Student: What is the target, and where is the site?

Tutor: It is a nucleoside diphosphate kinase regulator from Burkholderiales. The site spans helices, strands and loops, mixing charged and aromatic side chains.

Student: Here is the target sequence: MNHITNSFRVLNELDHVRIDRLLSRKGQAGDTLNELLDDADIVPPRQVPGDVVTMYTRVIVLDLADGAQRTLTLCYPEDADASAGFVSVLSPIGTALLGRRAGEETQWTTPTGAVQRLRIVELLFQPEASGDYTR

And the starting antibody Fv, numbered sequentially along each chain: VH: QVQLQQSGAELVRPGTSVKISCKASGYDITNHHIGWVKQRPGHGLEWIGDILPGNGKGNYNEKFKGKATLTADTSSSTAYMQLSSLTSEDSAVYFCATAYNGHKYWGQGTTLTVSS VL: DIQMTQSSSSFSVSLGDRTTITCKASEDILSFLAWFQQKPGNAPRLLISGASDLQTGVPSRFSGSGSGKDYTLSITSLQTEDVATYYCQQYLDTSPTFGGGTKLEIK

Folding the sequences together gives this model.
Amino acid sequence: MNHITNSFRVLNELDHVRIDRLLSRKGQAGDTLNELLDDADIVPPRQVPGDVVTMYTRVIVLDLADGAQRTLTLCYPEDADASAGFVSVLSPIGTALLGRRAGEETQWTTPTGAVQRLRIVELLFQPEASGDYTR
Amino acid sequence: QVQLQQSGAELVRPGTSVKISCKASGYDITNHHIGWVKQRPGHGLEWIGDILPGNGKGNYNEKFKGKATLTADTSSSTAYMQLSSLTSEDSAVYFCATAYNGHKYWGQGTTLTVSS
Amino acid sequence: DIQMTQSSSSFSVSLGDRTTITCKASEDILSFLAWFQQKPGNAPRLLISGASDLQTGVPSRFSGSGSGKDYTLSITSLQTEDVATYYCQQYLDTSPTFGGGTKLEIK
């Protein structure tokens, strides 16, 4: 009860539509990300809270297993590069971050079945907070 | 103050390559796509592609795959576009552009003339 | 790709008139549309995003409207400084596309 796994997320309209179209092209029905999109609280880009992880948000996360901090940027698959900290929204960690807020904890299951948990410590950059509503 | 400064006009021969630079100042380019746009008289504006400097990956309009190669150097805050196998159809003004802090910023444009 | 069509390539207009420029998308772009102004020798300038959201510093005589596939840029009380070419752009895709442009000229 003390960690929060929210069933809904906050997404701006552009991110929601783009991700939905991406999943439709890939034919991934019943996916965790599809459920996230169906349940998300969708807002206009100008109304996104400044602490929400949106597409191309750069974020500091804390790995709750080993205490390590990582800097990640949430991105579309074509920009993914794990060595540079660019994580695809389609990846388990990207799906776990999308639409969450600073201070929240989230988790995902690795391909081997292990549960990984992280806390969103701080957003270093959010496009909407910088006034970029079209990227 | 955010500014994009492009390299100067080029006059080149067909079949050669050219590299146009776009130097950004006043912000950290790492997480901001830098886009490239072609403008020919009578053809309006065409999106060529963009690059995310932090990972060096370009995303291209299909029409320009094989023609344009986008790169970036975050340490010098400079994006580059190389155009290869030049023909007269490549003669145009080329712009770089980015979005930052609620504004769209454009370079001043680079005129490329491919002359036989 | 989503194709953007501006059916008129140029208009001749009188100062002080209201004019409209239209833009049609090949599919529903859900109001993810921008309007740009470009004067000769200059880079384009963003006027409107989200089909109707006026950028800071843009005169209020500019407005945008439309939805689905059909969008309009309106200029009321045309000024000499509004003589330019106007482009629409969809950004629903991460690979945006522009309309062909509409040039405004003074009669």

Tutor: All structures and binding outcomes here are computed, not measured. Each trial edits the template, the best design so far.

Student: What happens with heavy-chain H33W/G102D?

Tutor: H33 lies against target Y56 and R135, hydrogen-bonding to D79 and R135; G102 pairs backbones with target S130. Predicted affinity rises, and both edits enter the template. W33 trades its hydrogen bonds for added packing against target F86 and F125, while D102 adds contact with target G131 and a hydrogen bond to Y133. Either could explain the gain.

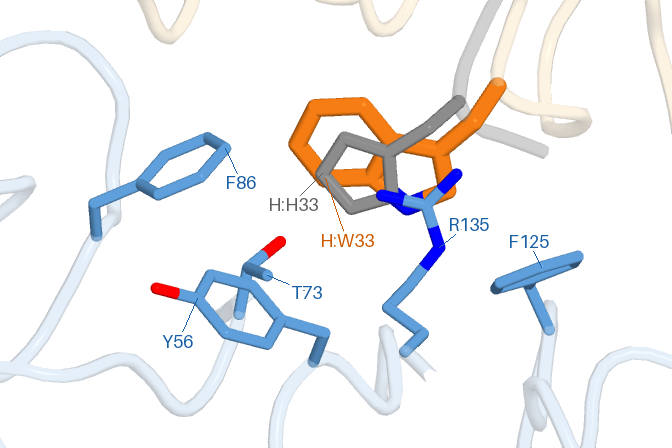
Heavy-chain H33W, old side chain gray and new orange, with target Y56, F86, F125 and R135 in blue. The close-ups each come from a single predicted structure, whose polar contacts are dashed; the text counts only contacts that most of the models share.

Student: And heavy-chain G54A/A99P?

Tutor: G54 grazes target R58, and A99 rests on target D132. This is a predicted gain, so both are kept. A54 reaches target F86, and P99 stays on D132. Both edits may also stiffen their loops.

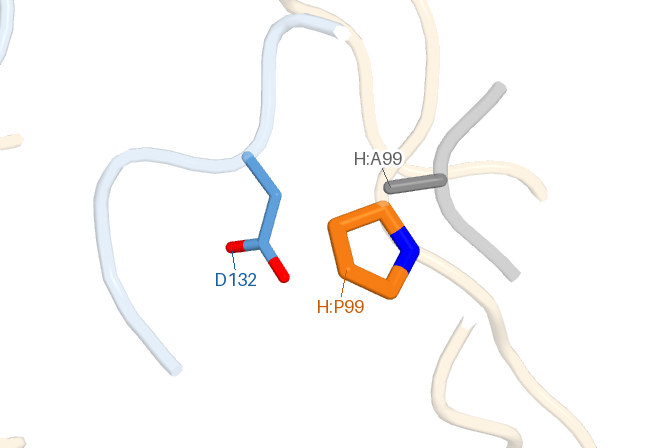
Heavy-chain A99P beside target D132.

Student: What about heavy-chain H103D with light-chain L30I/S49T?

Tutor: H103 has no consistent contact, L30 touches target V17, and framework S49 hydrogen-bonds to target R46. Predicted affinity rises, and all three carry forward. D103 skims target G131 and the others keep their partners, so contacts leave the gain unexplained.

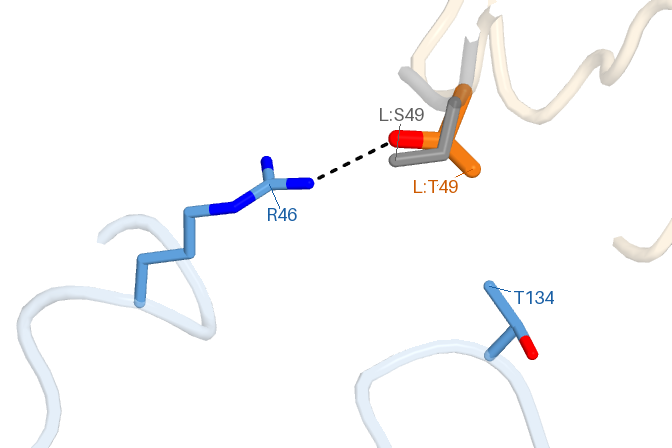
Light-chain S49T near target R46 and T134.

Student: How does heavy-chain K57R with light-chain T94I fare?

Tutor: K57 hydrogen-bonds to target E78's backbone; T94 nestles among target R18, Y76 and R135. Predicted affinity falls, so the template stands. R57 loses that bond, and I94 loses target R135. Isoleucine may suit such polar surroundings poorly.

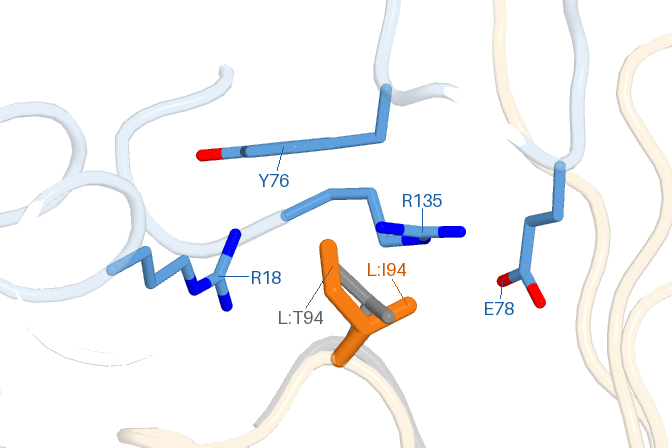
Light-chain T94I among target R18, Y76, E78 and R135.

Student: What does heavy-chain W33H/D102G do?

Tutor: In this template, W33 contacts target Y56 and R135, while D102 salt-bridges target R46, touches Y133 and pairs backbones with G131. The predicted loss is large. H33 adds a hydrogen bond to target R135, but G102 retains only the backbone bond. Light-chain D53 also loses its bridge to target R46, suggesting that charge pairing there matters.

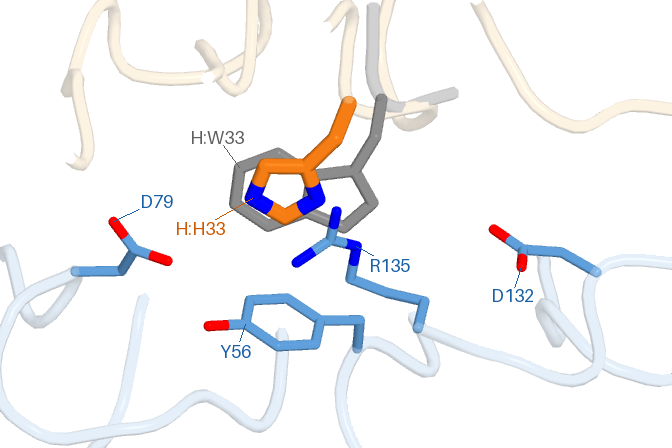
Heavy-chain W33H with target Y56, D79, D132 and R135.

Student: And heavy-chain N31R/H32N?

Tutor: Both old residues lean on target F125. Predicted affinity falls. Their replacements only brush target F125 and S130, and heavy-chain N101 loses its backbone bond to S130. A looser fit is the likely cost.

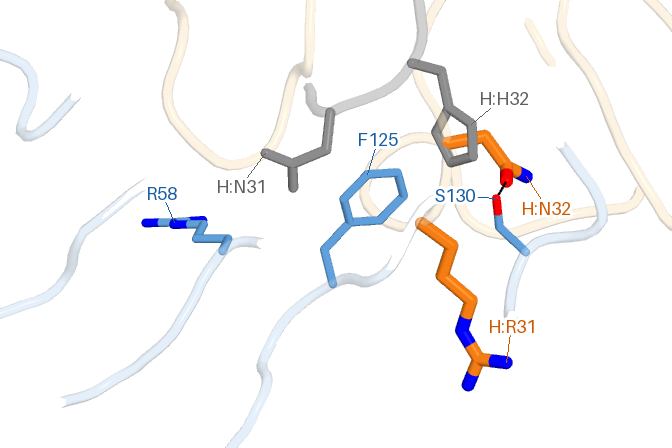
Heavy-chain N31R/H32N near target R58, F125 and S130.

Student: What comes of heavy-chain W33Y/Y100H?

Tutor: W33 sits against target Y56 and R135; Y100 grazes target S130 and G131. The result is a predicted loss. H100 remains peripheral, while Y33 adds hydrogen bonds to target D79 and R135, and heavy-chain N59 loses its own to D79. Tryptophan's broad ring may be worth more than those new bonds.

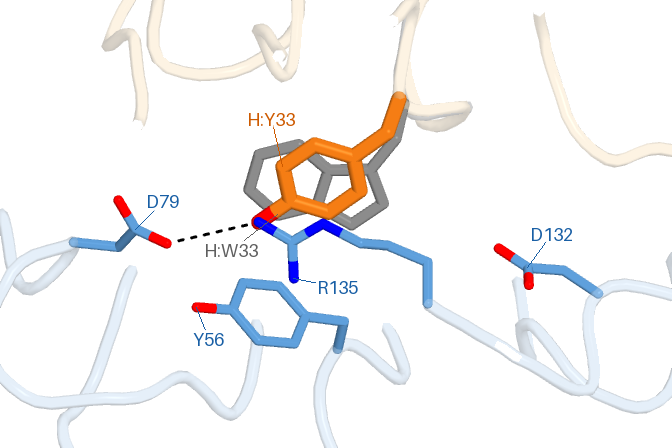
Heavy-chain W33Y with target Y56, D79, D132 and R135.

Student: How about heavy-chain N55D with light-chain I30L?

Tutor: N55 touches target F86, and I30 target V17. Predicted affinity falls. Both contacts persist, but heavy-chain L52 leaves target F86 and heavy-chain K57 loses its hydrogen bond. Aspartate's charge may be unwelcome beside an aromatic ring, though the leucine could contribute.

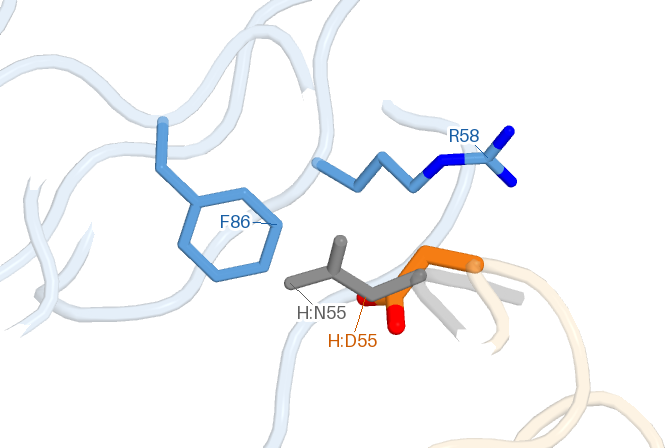
Heavy-chain N55D near target R58 and F86.

Student: And heavy-chain N31D/W33H/P99R?

Tutor: N31 contacts target F125, W33 target Y56 and R135, and P99 target D132. Together the edits bring a predicted loss. Those contacts survive, D31 salt-bridges target R58, and H33 hydrogen-bonds to target R135. However, light-chain T49 and D53 lose their bonds to target R46, which, with the smaller ring, may outweigh the additions.

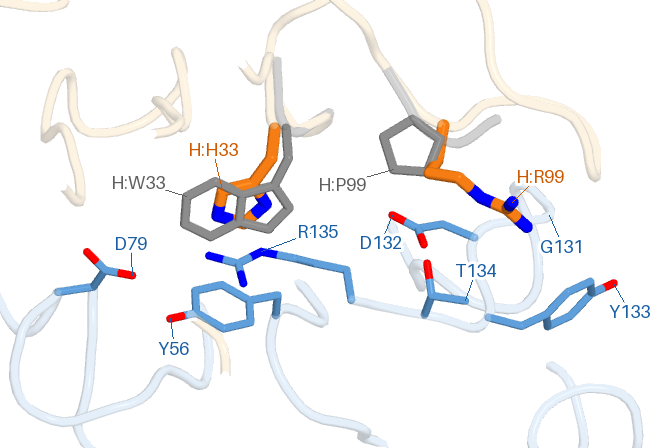
Heavy-chain W33H/P99R with target Y56, D79, D132 and R135.

Student: What happens with light-chain T49R/T94Y?

Tutor: T49 hydrogen-bonds to target R46; T94 touches target R18, Y76 and R135. Predicted affinity falls sharply. R49 bonds to target Y133 but puts positive charge beside R46, probably repelling it. Y94 exchanges target R18 for E78 and may share the blame.

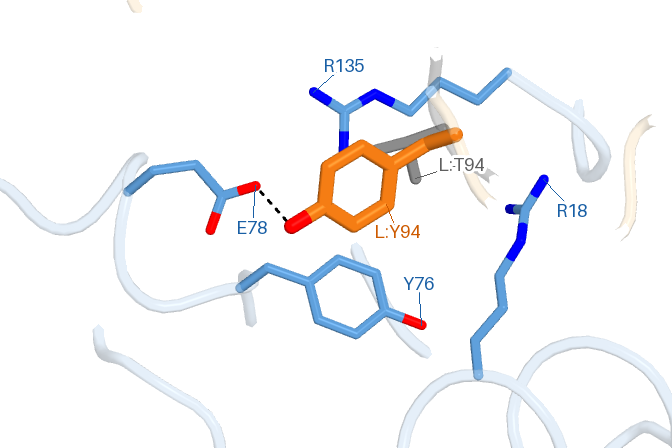
Light-chain T94Y among target R18, Y76, E78 and R135.

Student: And heavy-chain Y100K with light-chain F32L?

Tutor: Y100 skims target S130 and G131; F32 covers target E13, L14 and V17. Predicted affinity is about level, and the template stays. K100 is equally peripheral, and L32 keeps only target L14, so the ring's wider coverage seems dispensable here.

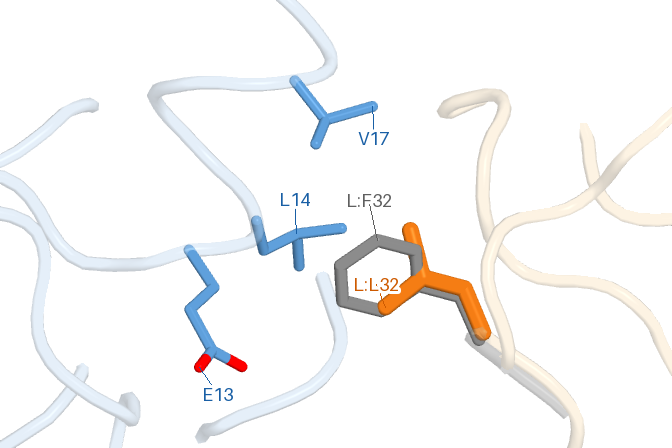
Light-chain F32L beside target E13, L14 and V17.

Student: What about heavy-chain N31L with light-chain L92V?

Tutor: N31 rests on target F125; L92 touches target V17 and R21, its backbone bonding to R18. Predicted affinity hardly moves, so neither is kept. L31 adds target R58, while V92 loses target V17 but retains the rest. The changes may be minor or may cancel.

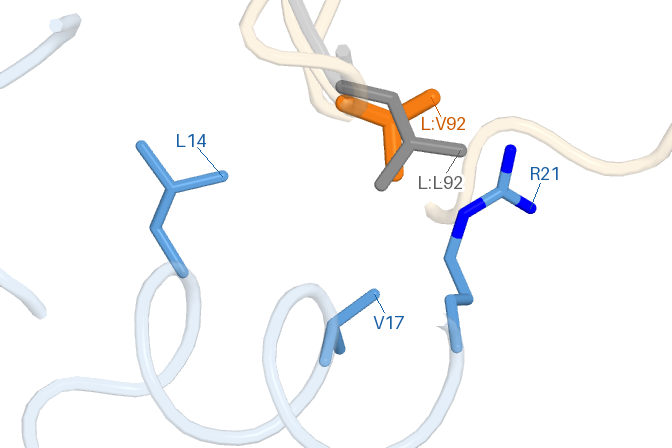
Light-chain L92V near target L14, V17 and R21.

Student: How does heavy-chain N31W/N55M fare?

Tutor: N31 meets target F125, and N55 target F86. There is no clear predicted gain or loss. W31 spreads onto target R58, T73 and F86, and M55 adds target D79. Heavy-chain L52 and N59 lose their contacts with target F86 and D79, so the bulk may merely replace existing interactions.

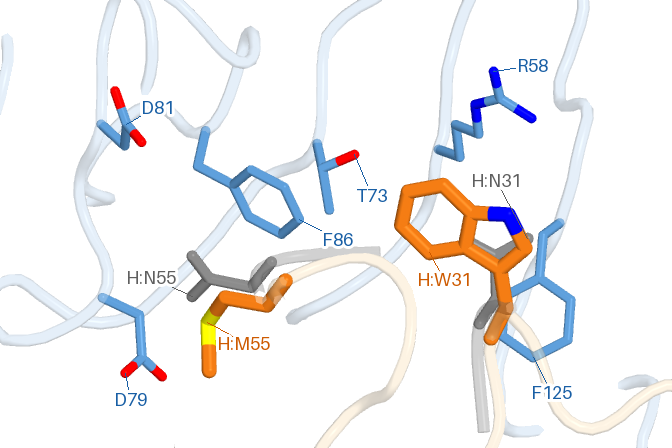
Heavy-chain N31W/N55M with target R58, T73, D79, F86 and F125.

Student: What comes of heavy-chain W33Y with light-chain T94Q?

Tutor: W33 lies against target Y56 and R135; T94 touches target R18, Y76 and R135. Predicted affinity falls steeply. Y33 swaps target Y56 for F125 and hydrogen-bonds to R135, while Q94 hydrogen-bonds to target R18 and Y56 but leaves R135. Heavy-chain N59 and light-chain I30 lose target D79 and V17, respectively. The new bonds probably cannot repay the lost contacts.

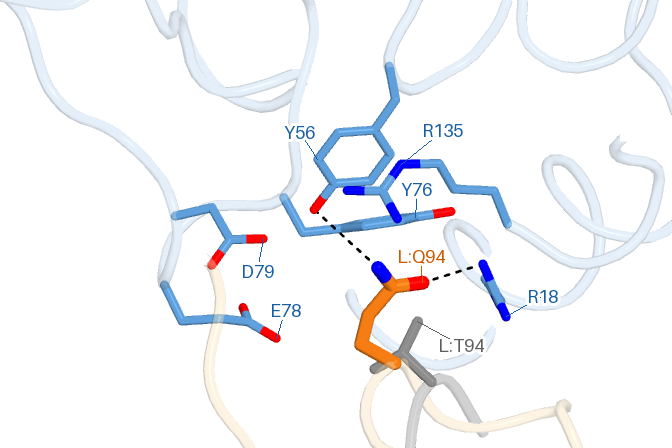
Light-chain T94Q among target R18, Y56, Y76 and R135.

Student: Which design is best overall?

Tutor: The template from the third trial, carrying heavy-chain H33W/G54A/A99P/G102D/H103D and light-chain L30I/S49T. Its predicted affinity is far above the start's, and its interface is modelled confidently.

Its sequence is: VH: QVQLQQSGAELVRPGTSVKISCKASGYDITNHWIGWVKQRPGHGLEWIGDILPANGKGNYNEKFKGKATLTADTSSSTAYMQLSSLTSEDSAVYFCATPYNDDKYWGQGTTLTVSS VL: DIQMTQSSSSFSVSLGDRTTITCKASEDIISFLAWFQQKPGNAPRLLITGASDLQTGVPSRFSGSGSGKDYTLSITSLQTEDVATYYCQQYLDTSPTFGGGTKLEIK

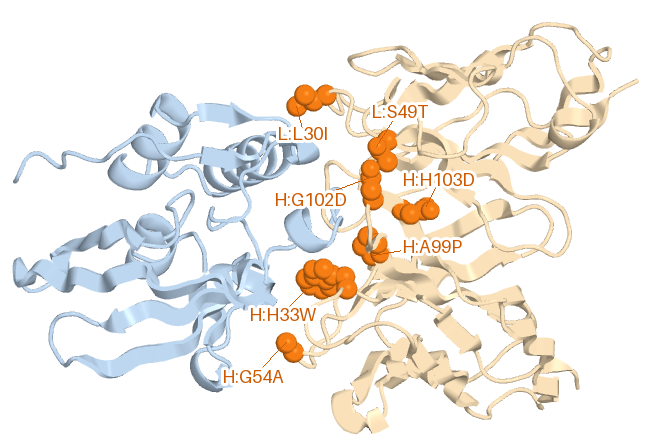
The final complex, target pale blue and binder pale orange, with side chains changed from the start as orange spheres.

Student: So what does this target want from a binder?

Tutor: The predictions favor acidic partners for its arginines: heavy-chain D102 and light-chain D53 for target R46, heavy-chain D50 for target R135, and light-chain E27 and D93 for target R21. Of these, only position 102 is varied. They also favor a broad aromatic ring at heavy-chain 33, uncharged packing on target F86 from heavy-chain 52, 54 and 55, and small polar threonines at light-chain 49 and 94. Since edits always come in groups, each preference is an inference.

They argue against positive charge beside target R46, trading heavy-chain W33 for hydrogen bonds, enlarging light-chain T94, or loosening the packing on target F125. Extra contacts alone do not ensure a predicted gain.